# Reading a nanobody's interface with a DUF2849 protein

The target's chain begins with a methionine, a flexible, greasy residue that lies right in the binding site. The protein is a DUF2849 domain-containing protein from Mycobacteriaceae, and the binder is a 116-residue nanobody.

Target sequence: MSAHRIDGQLYAIANAGWKHNFRDGAEAQVVYAGKTTPMRGELISDPASVGELAHRCAESYGVKRAQTMLGLKFREPRMPTVEEFADAAAREKIAAIRFTAVH

Starting nanobody: QVQLQESGGGLVQAGGSLRLSCVASGRTSDSDMMVWFRQAPGKERKFVAAINNVVINAAESVKGRFTISRDNAKNTVHLQMNSLKPEDTAVYYCHSAPNFRSPEYWGKGTQVTVSS

Co-folded model of the target and the binder:
Amino acid sequence: MSAHRIDGQLYAIANAGWKHNFRDGAEAQVVYAGKTTPMRGELISDPASVGELAHRCAESYGVKRAQTMLGLKFREPRMPTVEEFADAAAREKIAAIRFTAVH
Amino acid sequence: QVQLQESGGGLVQAGGSLRLSCVASGRTSDSDMMVWFRQAPGKERKFVAAINNVVINAAESVKGRFTISRDNAKNTVHLQMNSLKPEDTAVYYCHSAPNFRSPEYWGKGTQVTVSS
């Protein structure tokens, strides 16, 4: 699992059972860019939302790096569409965790 | 394939401390999520704490009392349990949950018994 920054927000993409710890929000210590920060994590499980997020991450990495950074293998040698990411998220039960600063 | 071995359980009085260890052998990565779960008799297995190279998280019921840590040089994850309560009595399991489509691995568990 890797942390991803999009529009100033920090996210993690997750498919394991530990993601459910964030169902109602939870505090976590998040390590990013060599820094550990207390943050609040909130689960994003809607496949359309996860798909949009994964697509934005993939665009920022490029087709080749996105597969490594997201732990995915693309079916075609091109960037998948938002809908293709959403379908994969629904099929594989992939979720995201949005991390925000704790005040 | 990964094998997980827990140790450090035992009998302790309320208010006491224990330190659990989980040694991972086989193919591992520091990005793998390592998780402690616990199960009391007749109850569902419950999340306790998790760690990888990005995230450290603990269940609300143990926050401030339990601390998870990792020794990458020894492929060992620790659970420091302080201020133990009788309700912490359970078998504690180490669990490896690698990213996407990876097999789940479980240790055999270590018993923790907290007496009043």

Numbering is sequential along each chain, without any antibody scheme. Every structure and every effect on binding here is computed by a prediction model, and none is measured.

At the start, all three of the nanobody's binding loops, CDR1, CDR2 and CDR3, touch the target's Met1. CDR2 also forms backbone hydrogen bonds with a target strand at Gln29 and Val31. Each mutant is built on the best design so far and compared with it.

## 1. R101A

Where does R101A stand against the starting design? About level in predicted binding. In CDR3, Arg101 forms a salt bridge with the target's Glu92, while alanine only grazes that residue and Asn15. The bridge seems to be worth little, as is common when water competes for the charges. Arg101 stays.

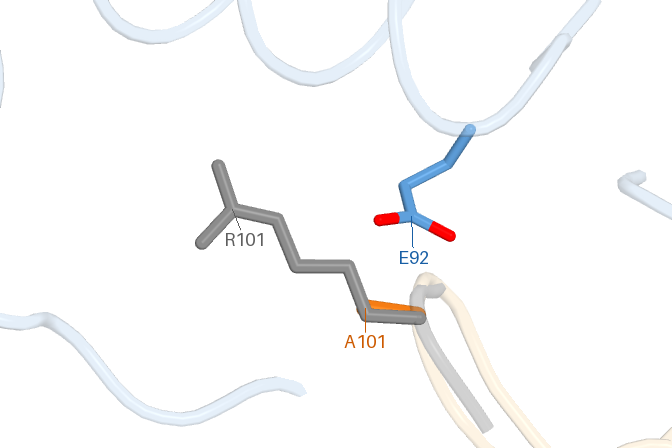
R101A near the target's Glu92, with the old binder laid onto the new pose, the old side chain gray, the new one orange and the target blue. Only one of the repeated predictions is pictured each time, with dashes for its possible hydrogen bonds; the text follows the consensus of the predictions, so the two can differ.

## 2. N57Q and N99Y

How does binding shift with N57Q and N99Y? Upward, the model predicts. In CDR2, Asn57 touches the target's Phe22 and bonds to the Glu27 backbone. The longer glutamine keeps Phe22 and hydrogen-bonds to both the side chain and backbone of the target's Asn21. In CDR3, position 99 trades contact with the target's Met1 for Gly71 and Leu72. Either mutation could be responsible, and both carry forward.

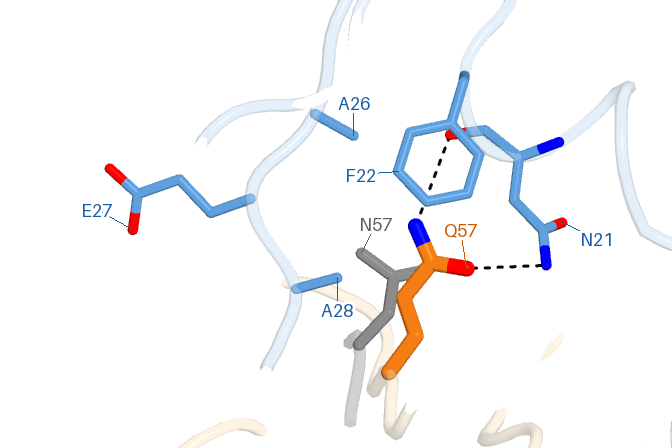
N57Q beside the target's Asn21, Phe22 and Glu27.

## 3. Q57I

Does Q57I improve affinity? No, predicted affinity is far poorer, and the model cannot place the nanobody with confidence. Isoleucine has no amide to bond with the target's Asn21, which suggests this spot needs a polar side chain.

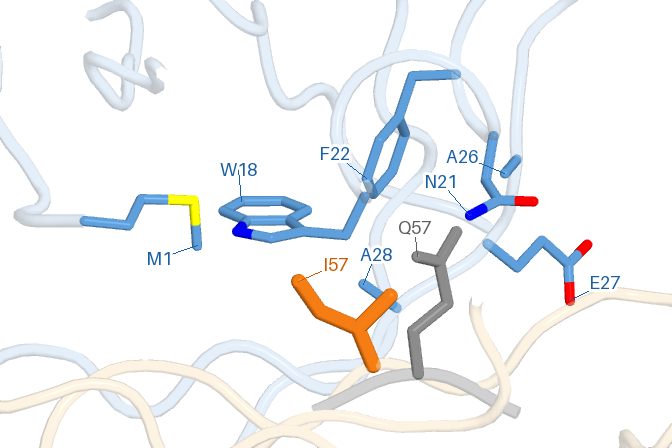
Q57I with the target's Trp18, Asn21 and Phe22.

## 4. V55I, A97Y and F100G

Is the mutant with V55I, A97Y and F100G tighter or looser? It is predicted to be tighter. In CDR2, Val55 touches the target's Phe99, and the larger isoleucine also reaches Met1 and Trp18, a hydrophobic cluster. In CDR3, Tyr97 covers the target's Ala16, Gly17 and Trp18, where alanine only skims the surface. Gly100 gives up the phenylalanine's contacts with target residues Glu92 and Ile94. All three carry forward, with the credit undivided.

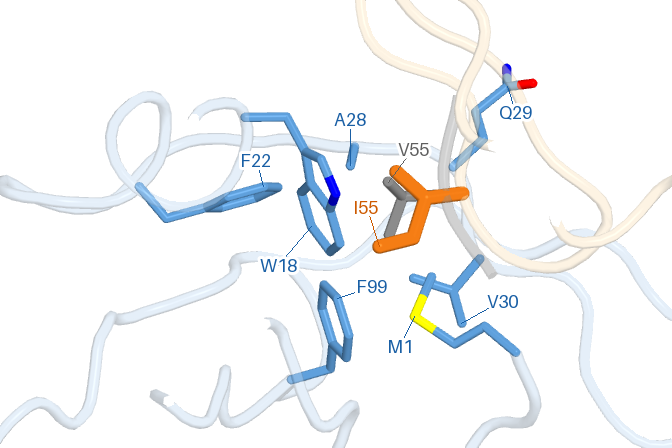
V55I among the target's Met1, Trp18 and Phe99.

## 5. V54H and Y97V

Gain, loss or no change from V54H and Y97V? A large predicted loss. In CDR2, His54 keeps the backbone pairing with the target's Val31 but loses valine's contact with Met1. Val97 holds only Trp18 of the target patch that tyrosine covers. The binder's Ser31 and Asn53 also lose their bonds to the Met1 backbone, though Asn52 gains one.

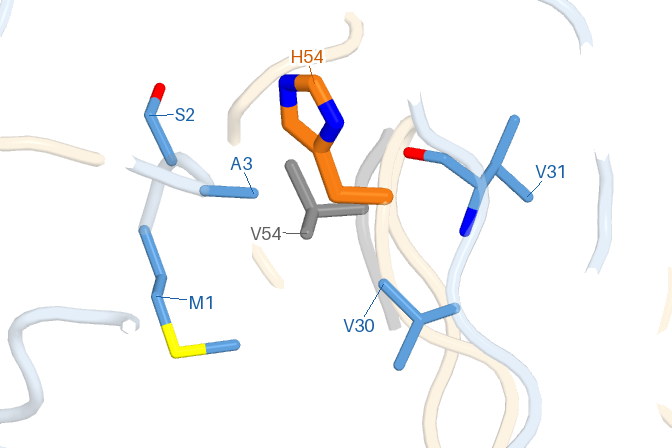
V54H beside the target's Met1, Ser2, Ala3 and Val31.

## 6. V54L and I56K

Is binding lower or higher after V54L and I56K? Lower, by prediction. Leu54 keeps valine's contacts and adds the target's Val30, while Lys56 preserves the backbone bond to Gln29. Contacts do not explain the drop, but both mutations remove beta-branched residues, which favor the extended shape of a paired strand.

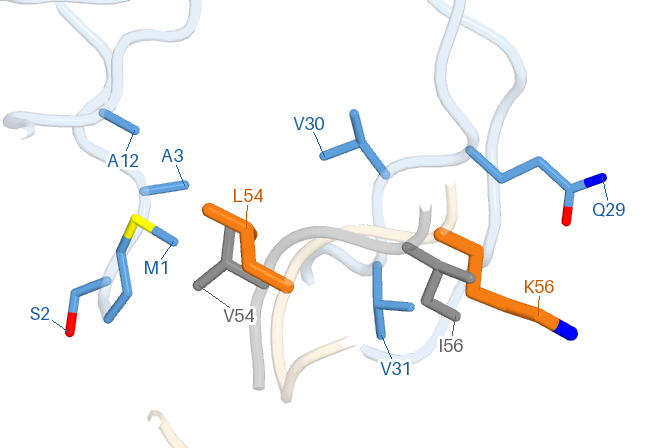
V54L and I56K along the target's Gln29, Val30 and Val31.

## 7. Y97A

Where does Y97A place the binder? Behind the best design so far in predicted binding. Alanine merely brushes the target's Ala16 and Trp18 and loses Gly17. This lone reversal shows that Tyr97 contributes, probably because a flat ring can lie close over such small residues.

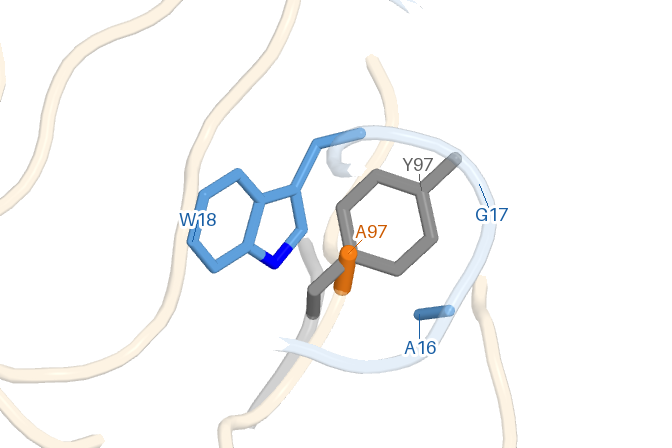
Y97A facing the target's Ala16, Gly17 and Trp18.

## 8. S31V, N52V and G100Y

Which way do S31V, N52V and G100Y move binding? Sharply downward in the model, leaving no reliable pose. Valine removes the hydroxyl of Ser31, a CDR1 residue that bonds to the target's Met1 backbone. Asn52 and Gly100 make only glancing contacts beforehand, so replacing them might disturb loop shape. The three effects cannot be separated.

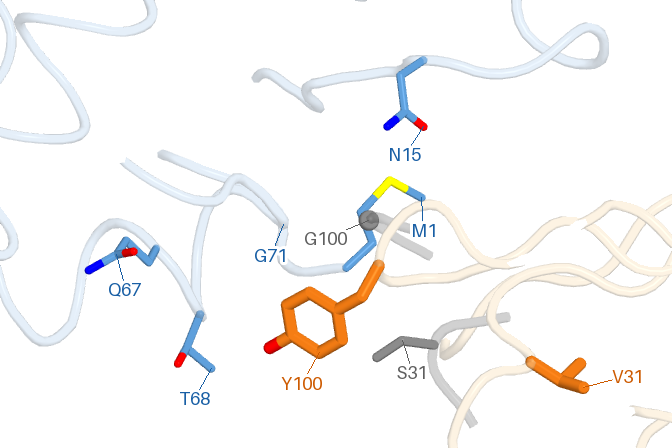
G100Y and S31V, laid onto the earlier design's pose, near the target's Met1, Asn15 and Gly71.

## 9. I56T and Y97E

Do I56T and Y97E give better affinity? No, it is predicted to be poorer. Thr56 keeps the backbone bond to the target's Gln29. Glu97 touches the target's Ala16 and hydrogen-bonds to Trp18, but leaves Gly17 uncovered. A charged group may be a poor substitute for the ring, though I56T could share the blame.

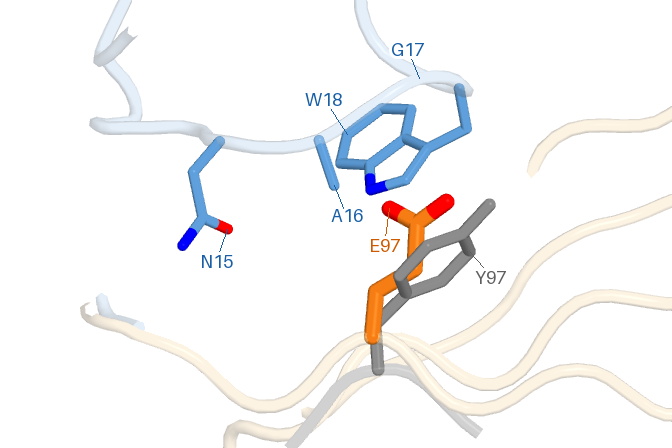
Y97E beside the target's Ala16, Gly17 and Trp18.

## 10. R101E

Does R101E make a tighter or a looser binder? Looser, according to the prediction. In this design neither arginine nor glutamate holds a lasting target contact, although the binder's Ser31 loses its bond to Met1. Since alanine is tolerated in the starting design, the added negative charge may matter more than the missing arginine.

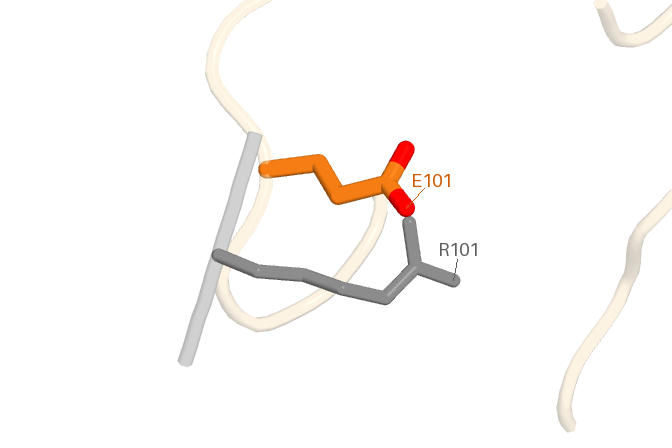
R101E, with no target residue close enough to be drawn.

## 11. N52V and Q57N

Are N52V and Q57N a gain, a loss or neither? A large predicted loss, with no trustworthy pose. The shorter Asn57 may fall short of glutamine's bond to the target's Asn21. Yet the starting design docks with Asn57, and both mutants containing N52V lose their pose, so suspicion also falls on position 52.

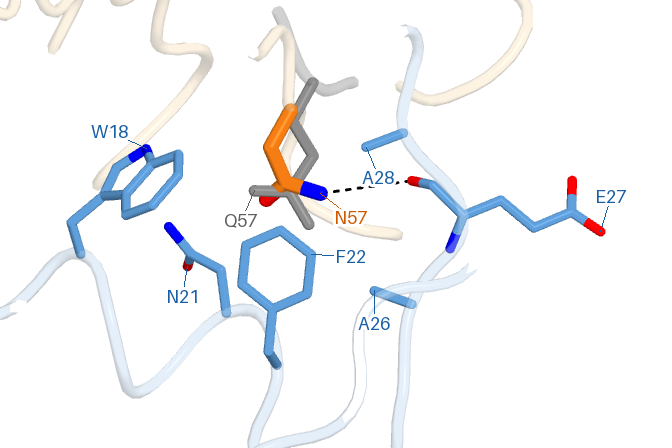
Q57N near the target's Asn21, Phe22 and Ala28.

## 12. E104S

Is binding lower or higher after E104S? Much higher, the model predicts. Neither side chain at this CDR3 position holds a steady target contact. Elsewhere, Gln57 regains its bond to the target's Asn21 backbone, while Tyr99 loses one to Leu70. The contacts hardly explain so large a gain, which may reflect loop shape or the removal of a negative charge. E104S carries forward.

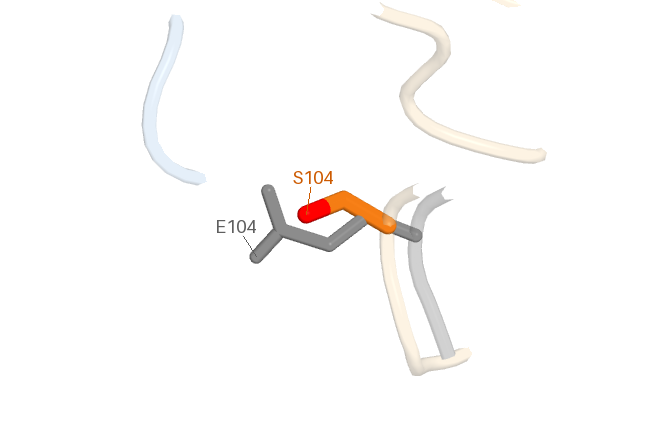
E104S, with no target residue near enough to be drawn.

## 13. Y99N

Where does Y99N stand against the best design so far? Far behind in predicted binding. Tyr99 now rests against the target's Met1 and Gly71 and bonds to the Gly71 backbone. Asparagine keeps none of this, apparently being too small to span the gap. The binder's Arg101 picks up a bond to Gly71 without making up the loss.

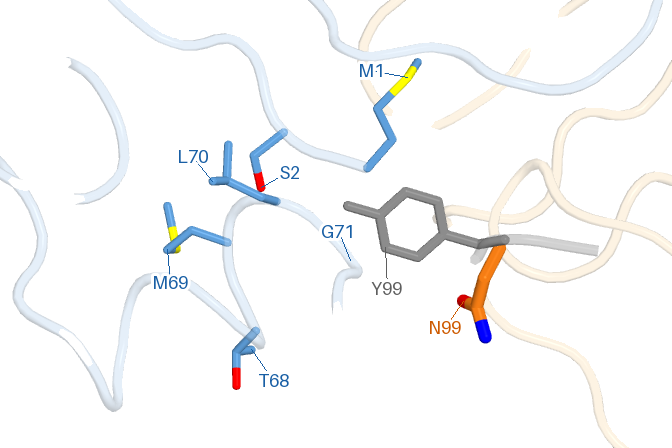
Y99N near the target's Met1, Leu70 and Gly71.

## 14. S31Y, V54F and Y97T

How does binding shift with S31Y, V54F and Y97T? Steeply downward, by prediction. Tyr31 bonds to the target's Met1 through its backbone and leans toward Ser2, Phe54 loses the target's Ala3, and Thr97 loses its hold on the target altogether. The binder's Asn53 and Gln57 also drop bonds to the target backbone. Crowding near Met1 and an uncovered Trp18 patch could both contribute.

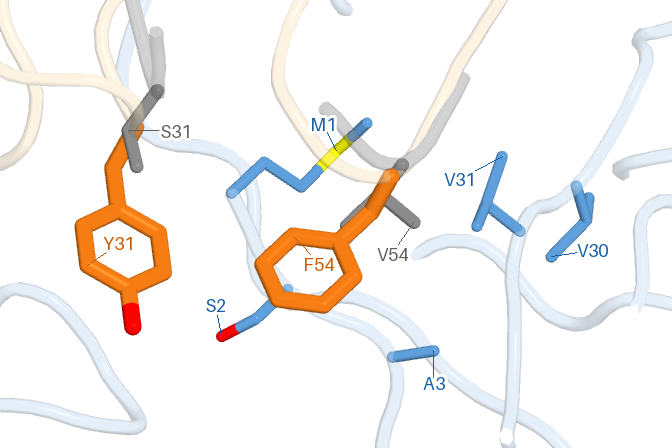
V54F and S31Y around the target's Met1, Ser2 and Ala3.

## 15. N53W and I56K

Is affinity better with N53W and I56K? No, predicted affinity is far poorer. Asn53 in CDR2 touches the target's Met1 and bonds to its backbone, whereas tryptophan only grazes Val31. The binder's Ser31 lets go of Met1 too, suggesting that the bulky ring disrupts this corner. Lys56 keeps the backbone bond to the target's Gln29, and its share is unknown.

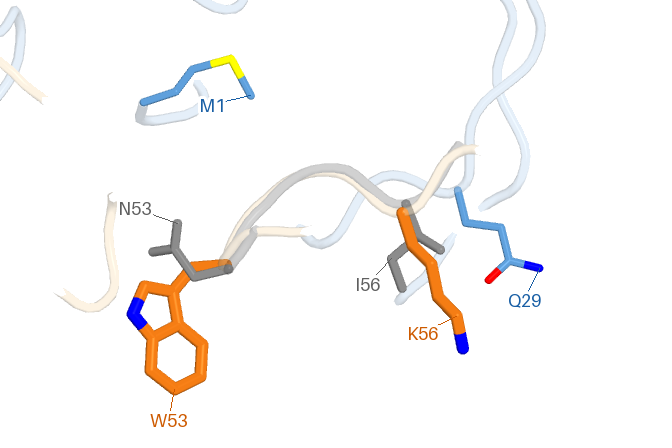
N53W and I56K with the target's Met1 and Gln29.

## 16. Y99F

Is the Y99F mutant tighter or looser? Neither, as predicted affinity is about the same. Phenylalanine loses the hydrogen bond to the target's Gly71 but keeps contact with Met1 and Gly71 and adds Leu70. The ring therefore appears to matter more than the hydroxyl. Tyr99 stays.

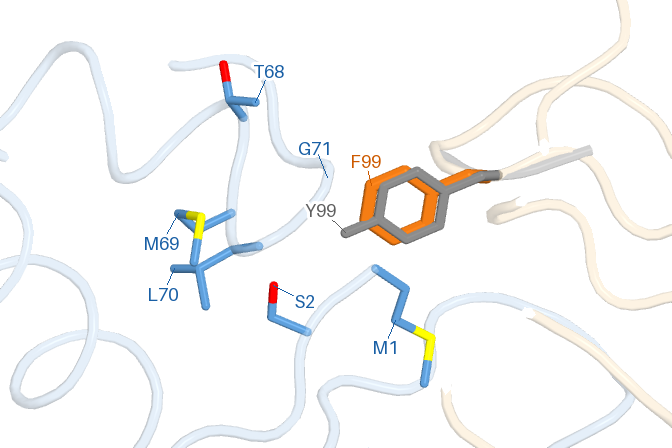
Y99F beside the target's Met1, Leu70 and Gly71.

## 17. Y99W

Gain, loss or no change from Y99W? A large predicted loss. Tryptophan touches more of the target, adding Asn15 and Leu70, but lacks the Gly71 bond, and the binder's Gln57 loses its bond to the Asn21 backbone. Because phenylalanine manages without the Gly71 bond, the likelier problem is a larger ring nudging the nanobody out of position.

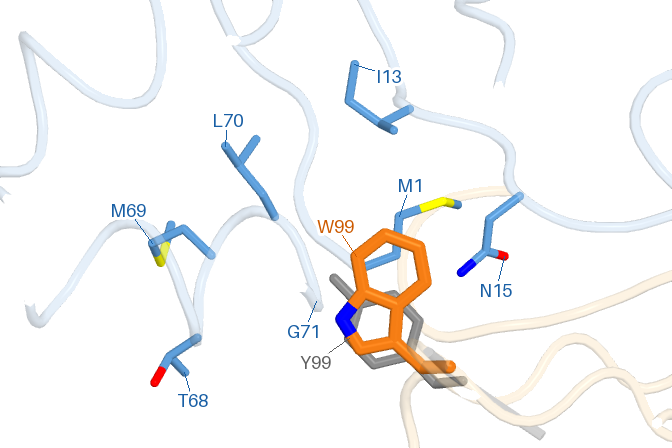
Y99W among the target's Met1, Asn15, Leu70 and Gly71.

## 18. Y99V

Does Y99V leave binding lower or higher? Much lower, the model predicts. Valine loses the target's Gly71 and scarcely reaches Met1, and the binder's Ile55 loses Met1 as well. A greasy side chain alone seems insufficient without the reach of a ring.

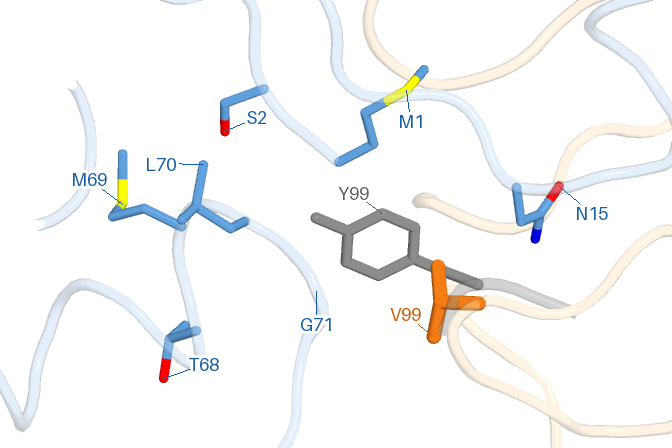
Y99V near the target's Met1 and Gly71.

## 19. S31G, Y97T and Y99W

Where do S31G, Y97T and Y99W leave the binder? Far behind the best design so far in predicted binding. Gly31 loses serine's bond to the target's Met1, and Thr97 touches Ala16 and Trp18 but misses Gly17. Trp99 spreads to the target's Ile13, Asn15 and Leu70, while Gln57 again loses its bond to the Asn21 backbone. Y99W is very costly alone, so the others' effects are unclear.

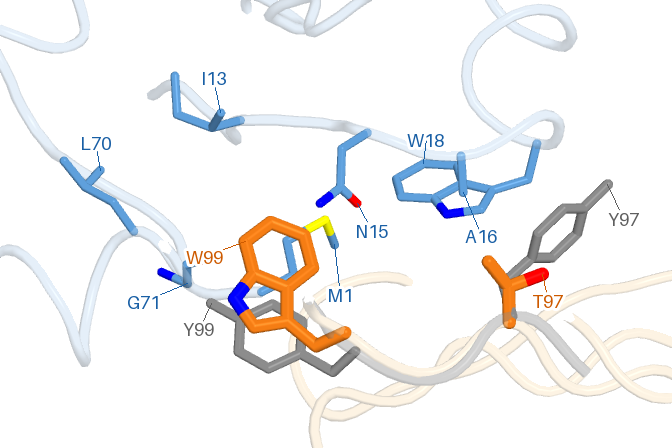
Y99W and Y97T with the target's Met1, Ala16, Trp18 and Gly71.

## What this target wants

The best design overall is mutant 12, carrying V55I, N57Q, A97Y, N99Y, F100G and E104S. It is predicted to bind far better than the start, with a confidently modelled interface.

Final nanobody: QVQLQESGGGLVQAGGSLRLSCVASGRTSDSDMMVWFRQAPGKERKFVAAINNVIIQAAESVKGRFTISRDNAKNTVHLQMNSLKPEDTAVYYCHSYPYGRSPSYWGKGTQVTVSS

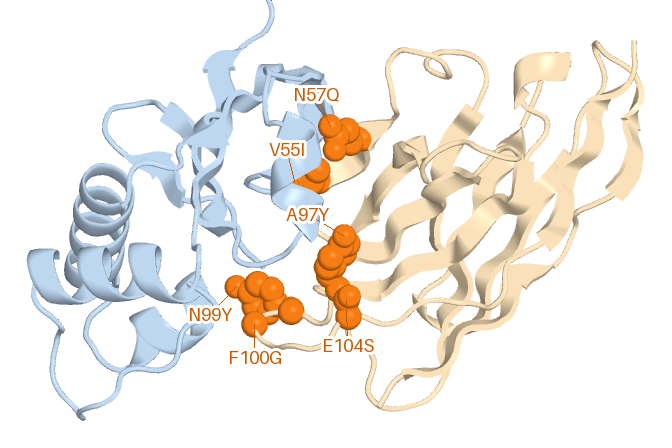
The final complex, with the target pale blue, the binder pale orange and the side chains that differ from the start as orange spheres.

The predictions favor a binder that surrounds the target's Met1. Small polar Ser31 and Asn53 bond to its backbone, while hydrophobic Val54 and Ile55 lie against the residue. Val54 and Ile56 also pair with the target's strand, and Gln57 offers an amide to the target's Asn21. The binder's Met33, Phe47 and Lys63, never varied, meet the target's Trp18, Asn21 and Glu27 respectively.

In CDR3, the predictions favor tyrosine at 97 over the target's Ala16, Gly17 and Trp18, and tyrosine or phenylalanine at 99 between its Met1 and Gly71. They disfavor isoleucine at 57, alanine at 97, tryptophan, valine or asparagine at 99, and glutamate at 101 or 104, even without direct contact. Bulkier residues at 31, 53 and 54, and valine at 52, also look best avoided, although that evidence comes only from combined mutations.